The target was a WYL domain-containing protein: MLTTITNAIATQSRLSISYDPGMRIIEPHAIGYSKDGNILIRAYQTEGVSASGEHENWKLFRLDRLIVANDNGQHFDGPRPDYKKGDKAMKGGIIAEL

The starting antibody Fv, with heavy (H:) and light (L:) chains each numbered sequentially, was: VH: QVQLQESGAGLVKPSETLSLTCGVAGGSISDYWWSWIRQPPGKGLEWIGEINDDGITFYNPSLKSRVTISVDTSKSQFSLKLSSVTAADTAVYYCARVGSLYGGGPKMDYWGQGTLVTVSS VL: DIQMTQSPSILSASVGDRVTITCRASQSLFGLLAWYQQKPGKAPTLVIYDASNLQSGVPSRFSGTESGTEFTLTISSLQPDDFATYYCQQTFSRLSTFGQGTKLEIK

In silico complex, binder last:
């Protein structure tokens, strides 16, 4: 699962993920450790369900809550607007980023 | 290439503070995480904690109340303090570099030789 | 806390044997596990990182695999230099934990 996400960041590939409450399409931008030691994924969601009601927006996912991640063959052109390197949520170390 | 060397007192009295320094040579201390690990005689490895060059720390929950790790980038050193020691803290203490997290998780790719610290009256 | 259980605690084997050492995690690690080799009186050395990636300079007879919460270190044809104690380390949480170790002894 980690390799799928790091490869998708490197190749700018969209992922289909299962993350409560259901399926989503995301553009992963960064993965790293929070200051509490958990692995987080910064991604822009383009489609799917949302517990917050924001079906297209920036999201921060926990890797341990991610059930399935598949490369769906779609690509995105580059970082979305407002993306910044050195994600402040990832003070425990960045594993991969755009 | 990168070389790490532990230094500090090899004998510490009970209730006092264990204090060690790791010198880093042959490479930059910046852009890496640095770890302390210990091994009681005849026993396994126990992770103590880690620090990066910005001073962000992670500590083993079982030791967190007694441990402080600090970094001095200008001296290419990082240090361990373990307060209120008992005989159970007798161990070989290792410092290690955590290799780049890029593409994966932490891994300790360079280790010091280790130094025995004995807690005894 | 993530608990790591290694088995066996002691493994006796002969040169040329294929040996397997197992580490079981109390939860999924998403491949974030490292293996270390330690010879008596020496510091540990990294063998495998991220479950299956061979560290530079480590012989190709070493390999690692993941299946669910079980991780294996395999030595395909045991050499005299391989008699040592082996530790796994979970790296999924930044609050890392080691397994208790497996001592690989000459038979």
């Amino acid at each position: 699962m980690l390799t799928t996400i790091t490869n998708a960041i490197a190749t700018q590939s969209r992922l289909s993920i299962s993350y409560d409450p259901g399926m989503r399409i995301i553009e992963p931008h960064a993965i790293g450790y929070s200051k509490d030691g958990n692995i987080l994924i910064r991604a822009y969601q383009t489609e799917g369900v949302s517990a917050s009601g924001e079906h297209e927006n920036w999201k921060l996912f926990r890797l341990d809550r991610l059930i399935v991640a598949n490369d769906n063959g779609q690509h995105f052109d580059g970082p979305r607007p407002d993306y910044k390197k050195g994600d402040k949520a990832m003070k425990g170390g960045i594993i991969a980023e755009l | 290439q990168v070389q790490l060397q532990e230094s500090g007192a090899g004998l510490v009295k009970p209730s006092e503070t264990l204090s060690l320094t790791c010198g880093v040579a042959g490479g930059s201390i910046s852009d890496y995480w640095w770890s302390w690990i210990r091994q009681p005689p005849g026993k396994g490895l126990e992770w103590i904690g880690e620090i990066n060059d910005d001073g962000i720390t992670f500590y083993n929950p079982s030791l967190k109340s007694r441990v402080t790790i600090s970094v001095d980038t200008s001296k290419s050193q990082f240090s361990l303090k373990l307060s209120s020691v008992t005989a159970a803290d007798t161990a070989v203490y290792y410092c290690a570099r955590v290799g780049s997290l890029y593409g994966g998780g932490p891994k300790m790719d360079y280790w010091g030789q280790g130094t025995l610290v004995t807690v005894s009256s | 806390d993530i608990q790591m259980t290694q088995s066996p605690s002691i493994l006796s084997a002969s040169v040329g044997d294929r040996v397997t050492i197992t580490c079981r995690a109390s939860q999924s690690l998403f491949g974030l596990l490292a293996w270390y080799q330690q010879k008596p009186g020496k510091a540990p050395t990294l063998v495998i990182y991220d479950a299956s990636n061979l560290q530079s300079g480590v012989p190709s007879r070493f390999s690692g695999t993941e299946s669910g919460t079980e991780f294996t270190l395999t030595i395909s044809s045991l050499q005299p230099d391989d008699f040592a104690t082996y530790y796994c380390q979970q790296t999924f949480s930044r609050l890392s934990t080691f397994g208790q170790g497996t001592k690989l002894e000459i038979k």

All structures and effects on binding here are a model's predictions, not measurements.

## Round 1: H:Gly104

With H: glycine 104 changed to histidine, the predicted grip held about steady. Both residues only grazed target Leu2 and Ile95 from CDR-H3, so the ring added no real contact, while H:Leu101 slipped off target Tyr33. The starting design remained the parent sequence.

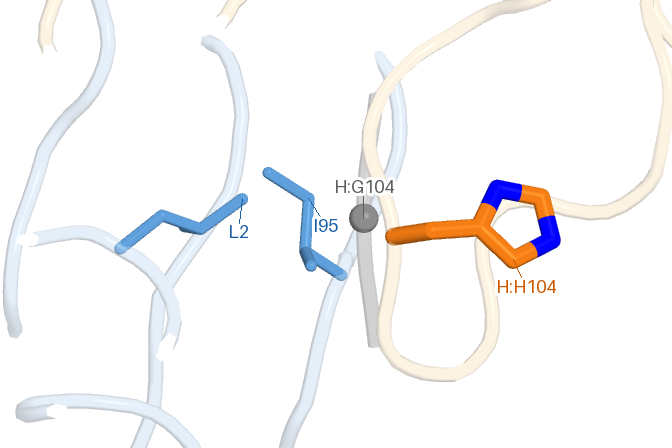
H: glycine 104 to histidine beside target Leu2 and Ile95, with the old residue gray, the new one orange and the target blue. Only one of the repeated predictions is pictured each time, with dashes for its possible hydrogen bonds; the text goes by what most predictions agree on, which may be fewer bonds.

## Round 2: H:Trp33 and L:Arg94

The predicted affinity conferred by H: tryptophan 33 to arginine plus L: arginine 94 to tyrosine trailed the parent sequence's badly. H:Trp33 (CDR-H1) had rested on target Gly92, while L:Arg94 (CDR-L3) had touched target Tyr33 and hydrogen-bonded to Gly37 and Gly92. The variant could not be placed reliably, and this round could not apportion blame. Both edits were dropped.

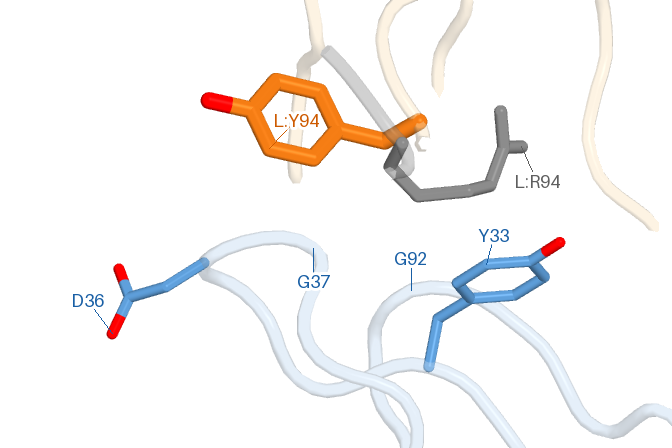
L: arginine 94 to tyrosine, with target Tyr33, Asp36, Gly37 and Gly92.

## Round 3: H:Ser100 and L:Phe92

The variant combining H: serine 100 to phenylalanine and L: phenylalanine 92 to arginine outperformed the parent sequence in modelled binding. Serine had made no lasting contact, whereas H:Phe100 in CDR-H3 covered target Tyr33, Gly93 and Ile95, taking over the first two from H:Leu101.

In CDR-L3, arginine traded packing against target Ile39, Leu63 and Asp64 for glancing contacts, and L:Phe30 lost target Met1. The new ring plausibly outweighed these losses, though neither edit was tested alone. Both were kept.

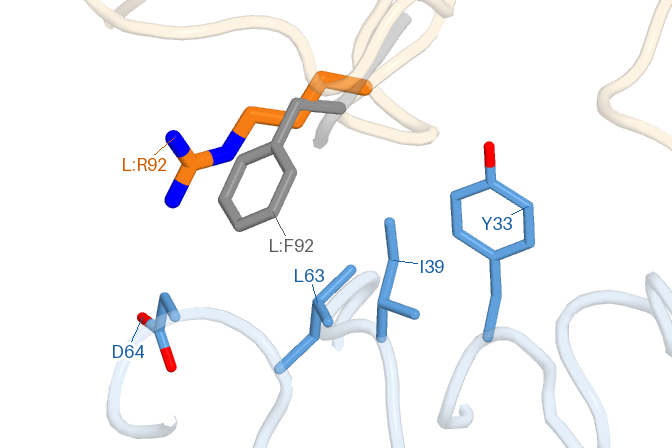
L: phenylalanine 92 to arginine, with target Tyr33, Ile39, Leu63 and Asp64.

## Round 4: H:Trp33

With H: tryptophan 33 to arginine alone, the binder was expected to bind far less avidly. No trustworthy pose emerged. Having no side chain, target Gly92 offers bare backbone to a flat ring, and flexible, charged arginine was probably a poor substitute. Tryptophan stayed.

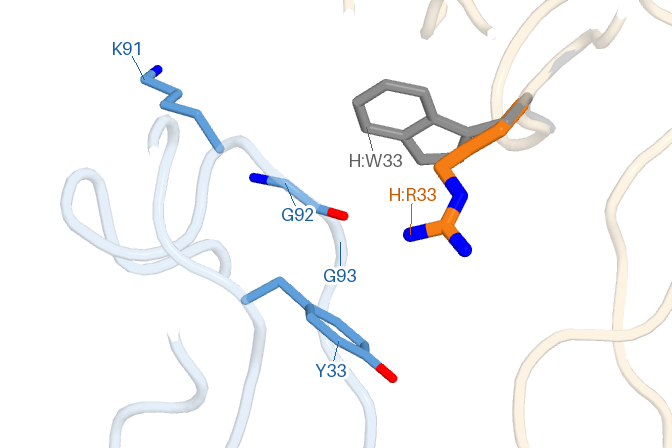
H: tryptophan 33 to arginine, overlaid on the earlier pose near target Tyr33, Lys91, Gly92 and Gly93.

## Round 5: L:Arg94

Changing L: arginine 94 to isoleucine amounted to a large downgrade in predicted binding. Arginine had lain against target Tyr33 and Gly37 and hydrogen-bonded to the Gly92 backbone. Isoleucine's short, nonpolar side chain cannot make that bond, which may explain why no dependable complex was found. The edit was discarded.

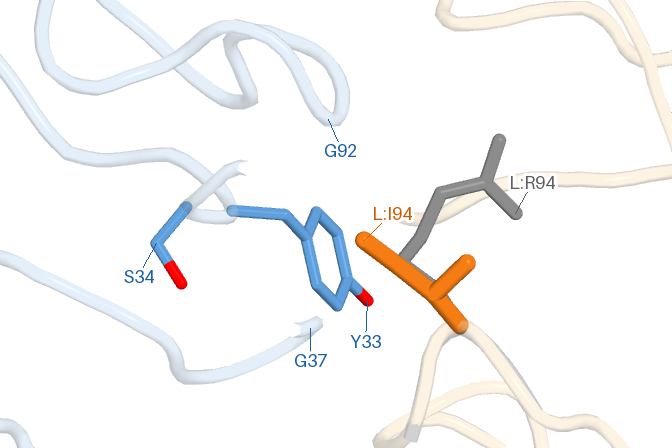
L: arginine 94 to isoleucine, overlaid on the earlier pose near target Tyr33, Ser34, Gly37 and Gly92.

## Round 6: L:Phe30

Once L: phenylalanine 30 to tyrosine was present, the modelled hold tightened. This CDR-L1 ring kept target Leu63 and regained Met1. Elsewhere, H:Tyr102 gained packing against target Ala96 and hydrogen bonds to the Thr6 and Ala10 backbones, while H:Phe100 lost target Ile95. The added hydroxyl showed no hydrogen bond to the target, so the benefit may have come from a small resettling of the interface. The edit was carried forward.

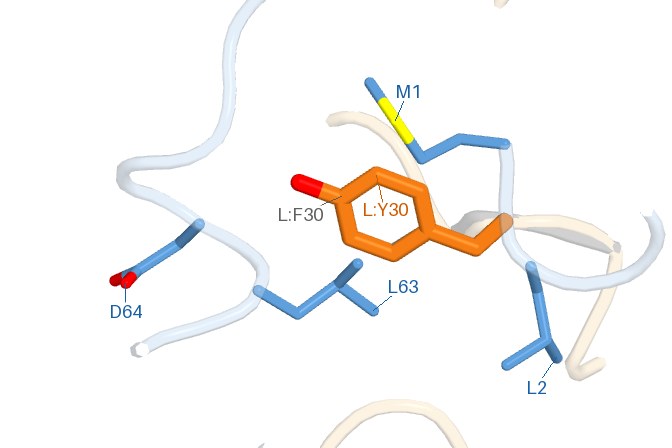
L: phenylalanine 30 to tyrosine, with target Met1, Leu2, Leu63 and Asp64.

## Round 7: H:Tyr102

The computed affinity conferred by H: tyrosine 102 to tryptophan exceeded that of the parent sequence. This CDR-H3 position gave up both tyrosine hydrogen bonds, but extended its packing from target Ala10 and Ala96 to Thr6 and Ile9, and bonded to the Glu97 backbone. The larger indole seemed to suit this mostly nonpolar patch between helix and strand while still supplying a donor. This became the parent sequence.

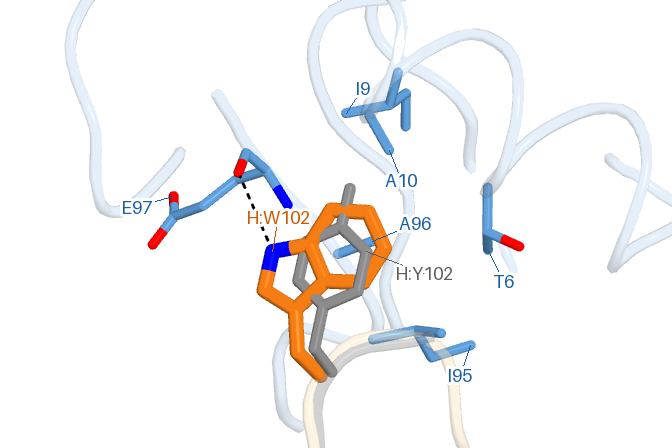
H: tyrosine 102 to tryptophan, with target Thr6, Ile9, Ala10, Ala96 and Glu97.

## Round 8: H:Gly104 and H:Pro106

The variant with H: glycine 104 to tyrosine and H: proline 106 to leucine greatly underperformed the parent sequence in predicted binding. Tyrosine, like glycine, only skimmed target Ile95. Leucine lost most of proline's contact with target Tyr33, and H:Trp102 came off target Thr6. Replacing both a glycine and a proline may have reshaped CDR-H3. Neither edit was retained.

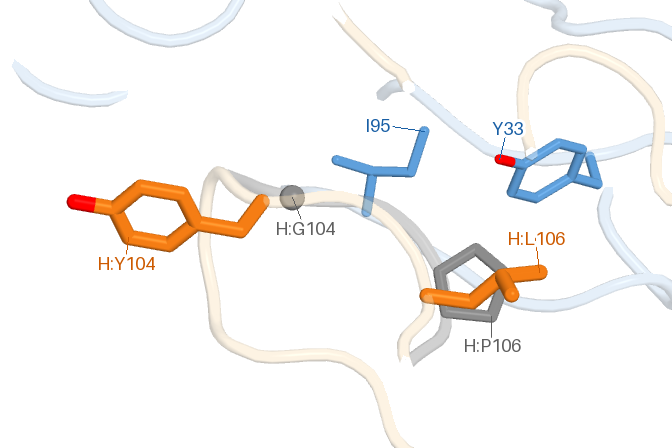
H: glycine 104 to tyrosine and H: proline 106 to leucine, with target Tyr33 and Ile95.

## Round 9: H:Trp102 and L:Thr91

With H: tryptophan 102 to tyrosine and L: threonine 91 to leucine, the binder was predicted to bind less avidly. Of tryptophan's partners, tyrosine kept only target Ala96. In CDR-L3, leucine preserved threonine's hydrogen bond to target Tyr33, which came from the binder's backbone. Round 7 suggested the missing indole as the cause, though leucine may have contributed. Both were rejected.

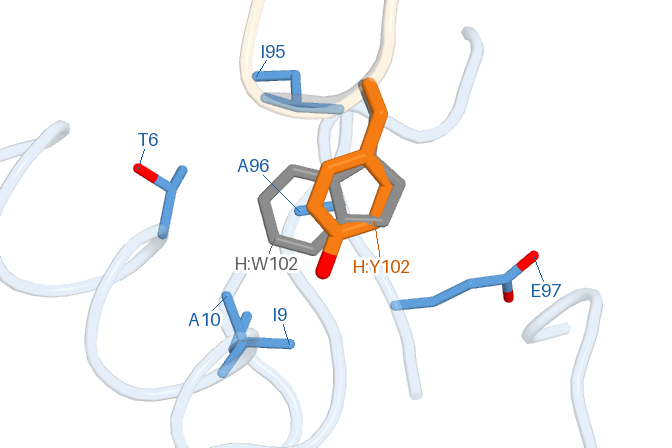
H: tryptophan 102 to tyrosine, with target Thr6, Ile9, Ala10, Ala96 and Glu97.

## Round 10: H:Phe58

H: phenylalanine 58 to lysine was a major downgrade to modelled binding. The CDR-H2 ring had spanned target Lys35, Asp36, Gly37 and Gly92. Lysine engaged only Lys35, through packing and a bond to its backbone, and L:Arg94 lost its backbone bond with target Gly37. One new hydrogen bond apparently could not replace a broad aromatic face, and phenylalanine stayed.

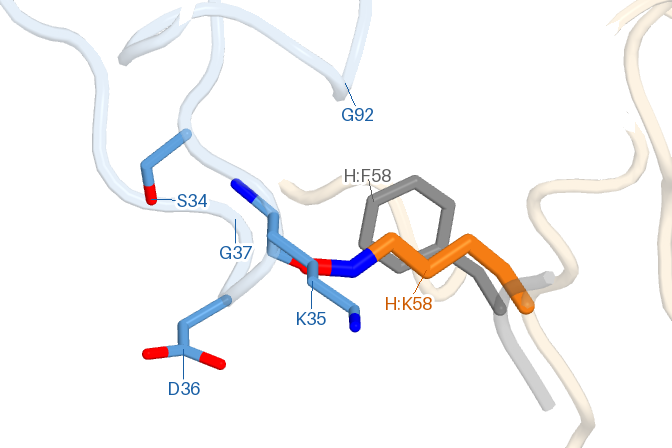
H: phenylalanine 58 to lysine, with target Lys35, Asp36, Gly37 and Gly92.

## Round 11: H:Phe58

With H: phenylalanine 58 to aspartate in place, the predicted hold loosened sharply. Pairing with target Lys35 might look attractive, but the model found no convincing pose. Aspartate was probably too small to cover the ring's footprint, and target Asp36 may have repelled it. It was dropped.

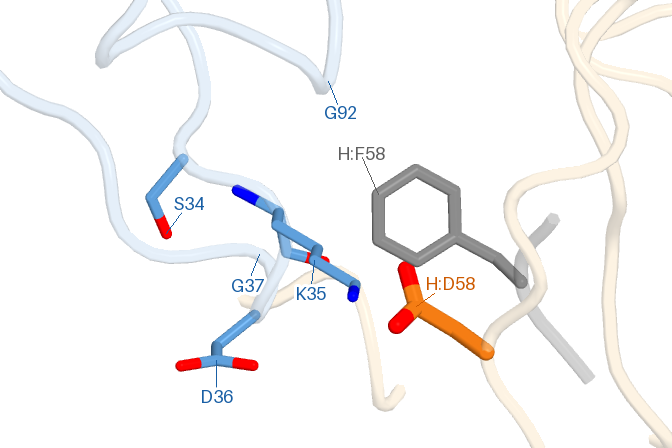
H: phenylalanine 58 to aspartate, with target Lys35, Asp36, Gly37 and Gly92.

## Round 12: L:Arg92

The expected affinity after L: arginine 92 to glycine roughly equalled that of the parent sequence, which was retained. Arginine had only brushed target Tyr33, Gly37, Ile39 and Asp64, and glycine still brushed Tyr33 and Ile39. H:Phe58 lost target Gly37 without evident cost. The arginine side chain apparently contributed little.

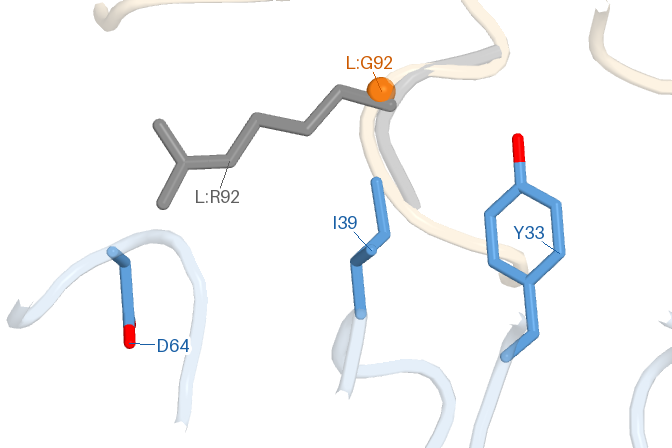
L: arginine 92 to glycine, with target Tyr33, Ile39 and Asp64.

## Round 13: H:Phe58

The H: phenylalanine 58 to arginine variant fell far short of the parent sequence in computed binding. Close packing gave way to faint contact with target Ser34, Lys35 and Gly92, and L:Arg94 again lost its backbone bond with target Gly37. The ring, which stayed, probably helped seat that stretch of the target against the light chain.

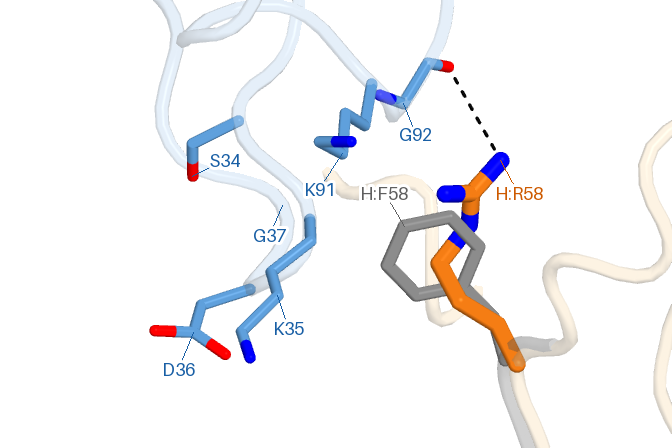
H: phenylalanine 58 to arginine, with target Ser34, Lys35, Gly37 and Gly92.

## Round 14: H:Gly105

With H: glycine 105 to glutamine, the binder was expected to bind much less avidly. Glycine had scarcely met target Tyr33, and glutamine reached target Leu2. However, H:Trp102 lost target Thr6 and its Glu97 bond, and H:Gly103 lost its backbone pairing with target Ile95. Accommodating a side chain likely displaced CDR-H3, and the edit was set aside.

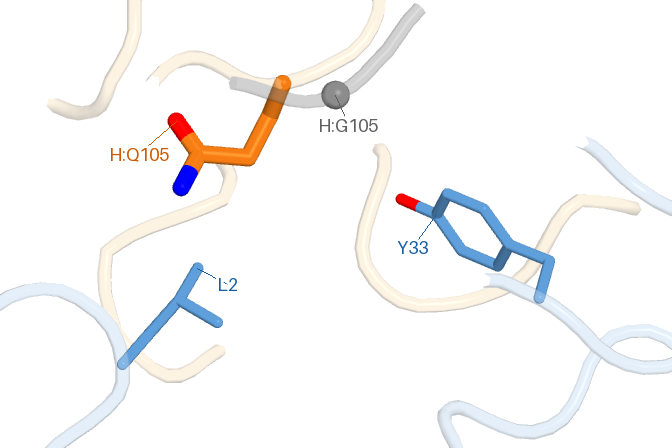
H: glycine 105 to glutamine, with target Leu2 and Tyr33.

## Round 15: H:Trp33

H: tryptophan 33 to phenylalanine was an essentially neutral edit for predicted binding. The smaller ring still lay on target Gly92, suggesting that an aromatic face mattered more than the indole itself. The parent sequence was unchanged.

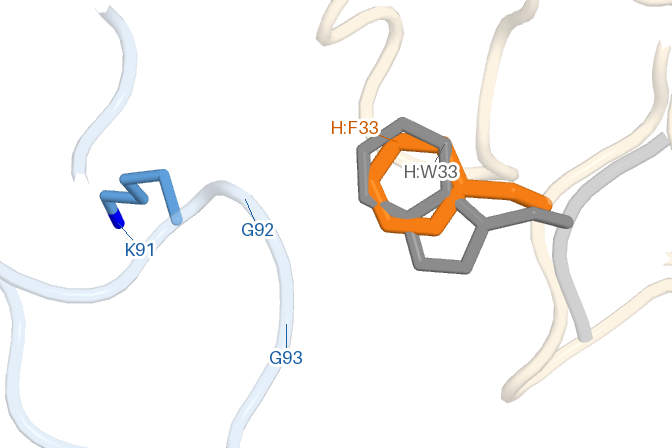
H: tryptophan 33 to phenylalanine, with target Lys91, Gly92 and Gly93.

## Round 16: H:Trp33

Given H: tryptophan 33 to threonine, the modelled hold loosened. Threonine lost target Gly92, and both H:Phe58's packing and L:Arg94's backbone bond at target Gly37 disappeared. A new bond from H:Asn52 to the target Lys91 backbone apparently did not compensate for the missing ring. The edit was not kept.

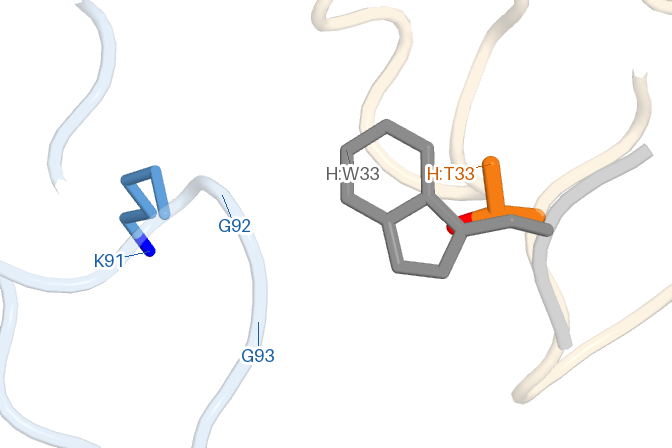
H: tryptophan 33 to threonine, with target Lys91, Gly92 and Gly93.

## What the predictions favored

The best design came from round 7, carried H:Phe100, H:Trp102, L:Tyr30 and L:Arg92, and was predicted to bind far better than the start: VH: QVQLQESGAGLVKPSETLSLTCGVAGGSISDYWWSWIRQPPGKGLEWIGEINDDGITFYNPSLKSRVTISVDTSKSQFSLKLSSVTAADTAVYYCARVGFLWGGGPKMDYWGQGTLVTVSS VL: DIQMTQSPSILSASVGDRVTITCRASQSLYGLLAWYQQKPGKAPTLVIYDASNLQSGVPSRFSGTESGTEFTLTISSLQPDDFATYYCQQTRSRLSTFGQGTKLEIK

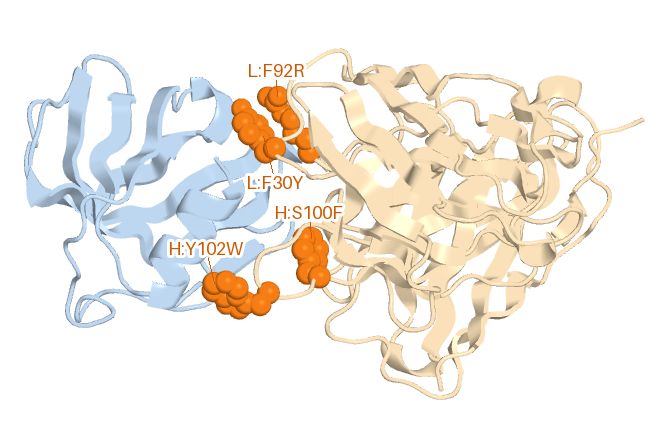
The final complex, with the target pale blue, the binder pale orange and side chains that differ from the start as orange spheres.

The predictions favored aromatic faces against the target's glycine-rich surface: tryptophan or phenylalanine at H:33 on Gly92, H:Phe58 across Lys35 to Gly37, and probably H:Phe100 on Tyr33 and Gly93. They preferred tryptophan at H:102, between target Ile9 and Ala96, and tyrosine at L:30, beside target Met1 and Leu63. Hydrogen bonds went mostly to target backbone, from L:Arg94, H:Trp102 and H:Gly103.

They disfavored charged residues at H:58, arginine or threonine at H:33, and giving up the long, hydrogen-bonding arginine at L:94. In CDR-H3, they favored keeping H:Gly105 and, less certainly, H:Pro106. Histidine at H:104 and glycine at L:92, both at lightly touching positions, were tolerated but brought no predicted gain.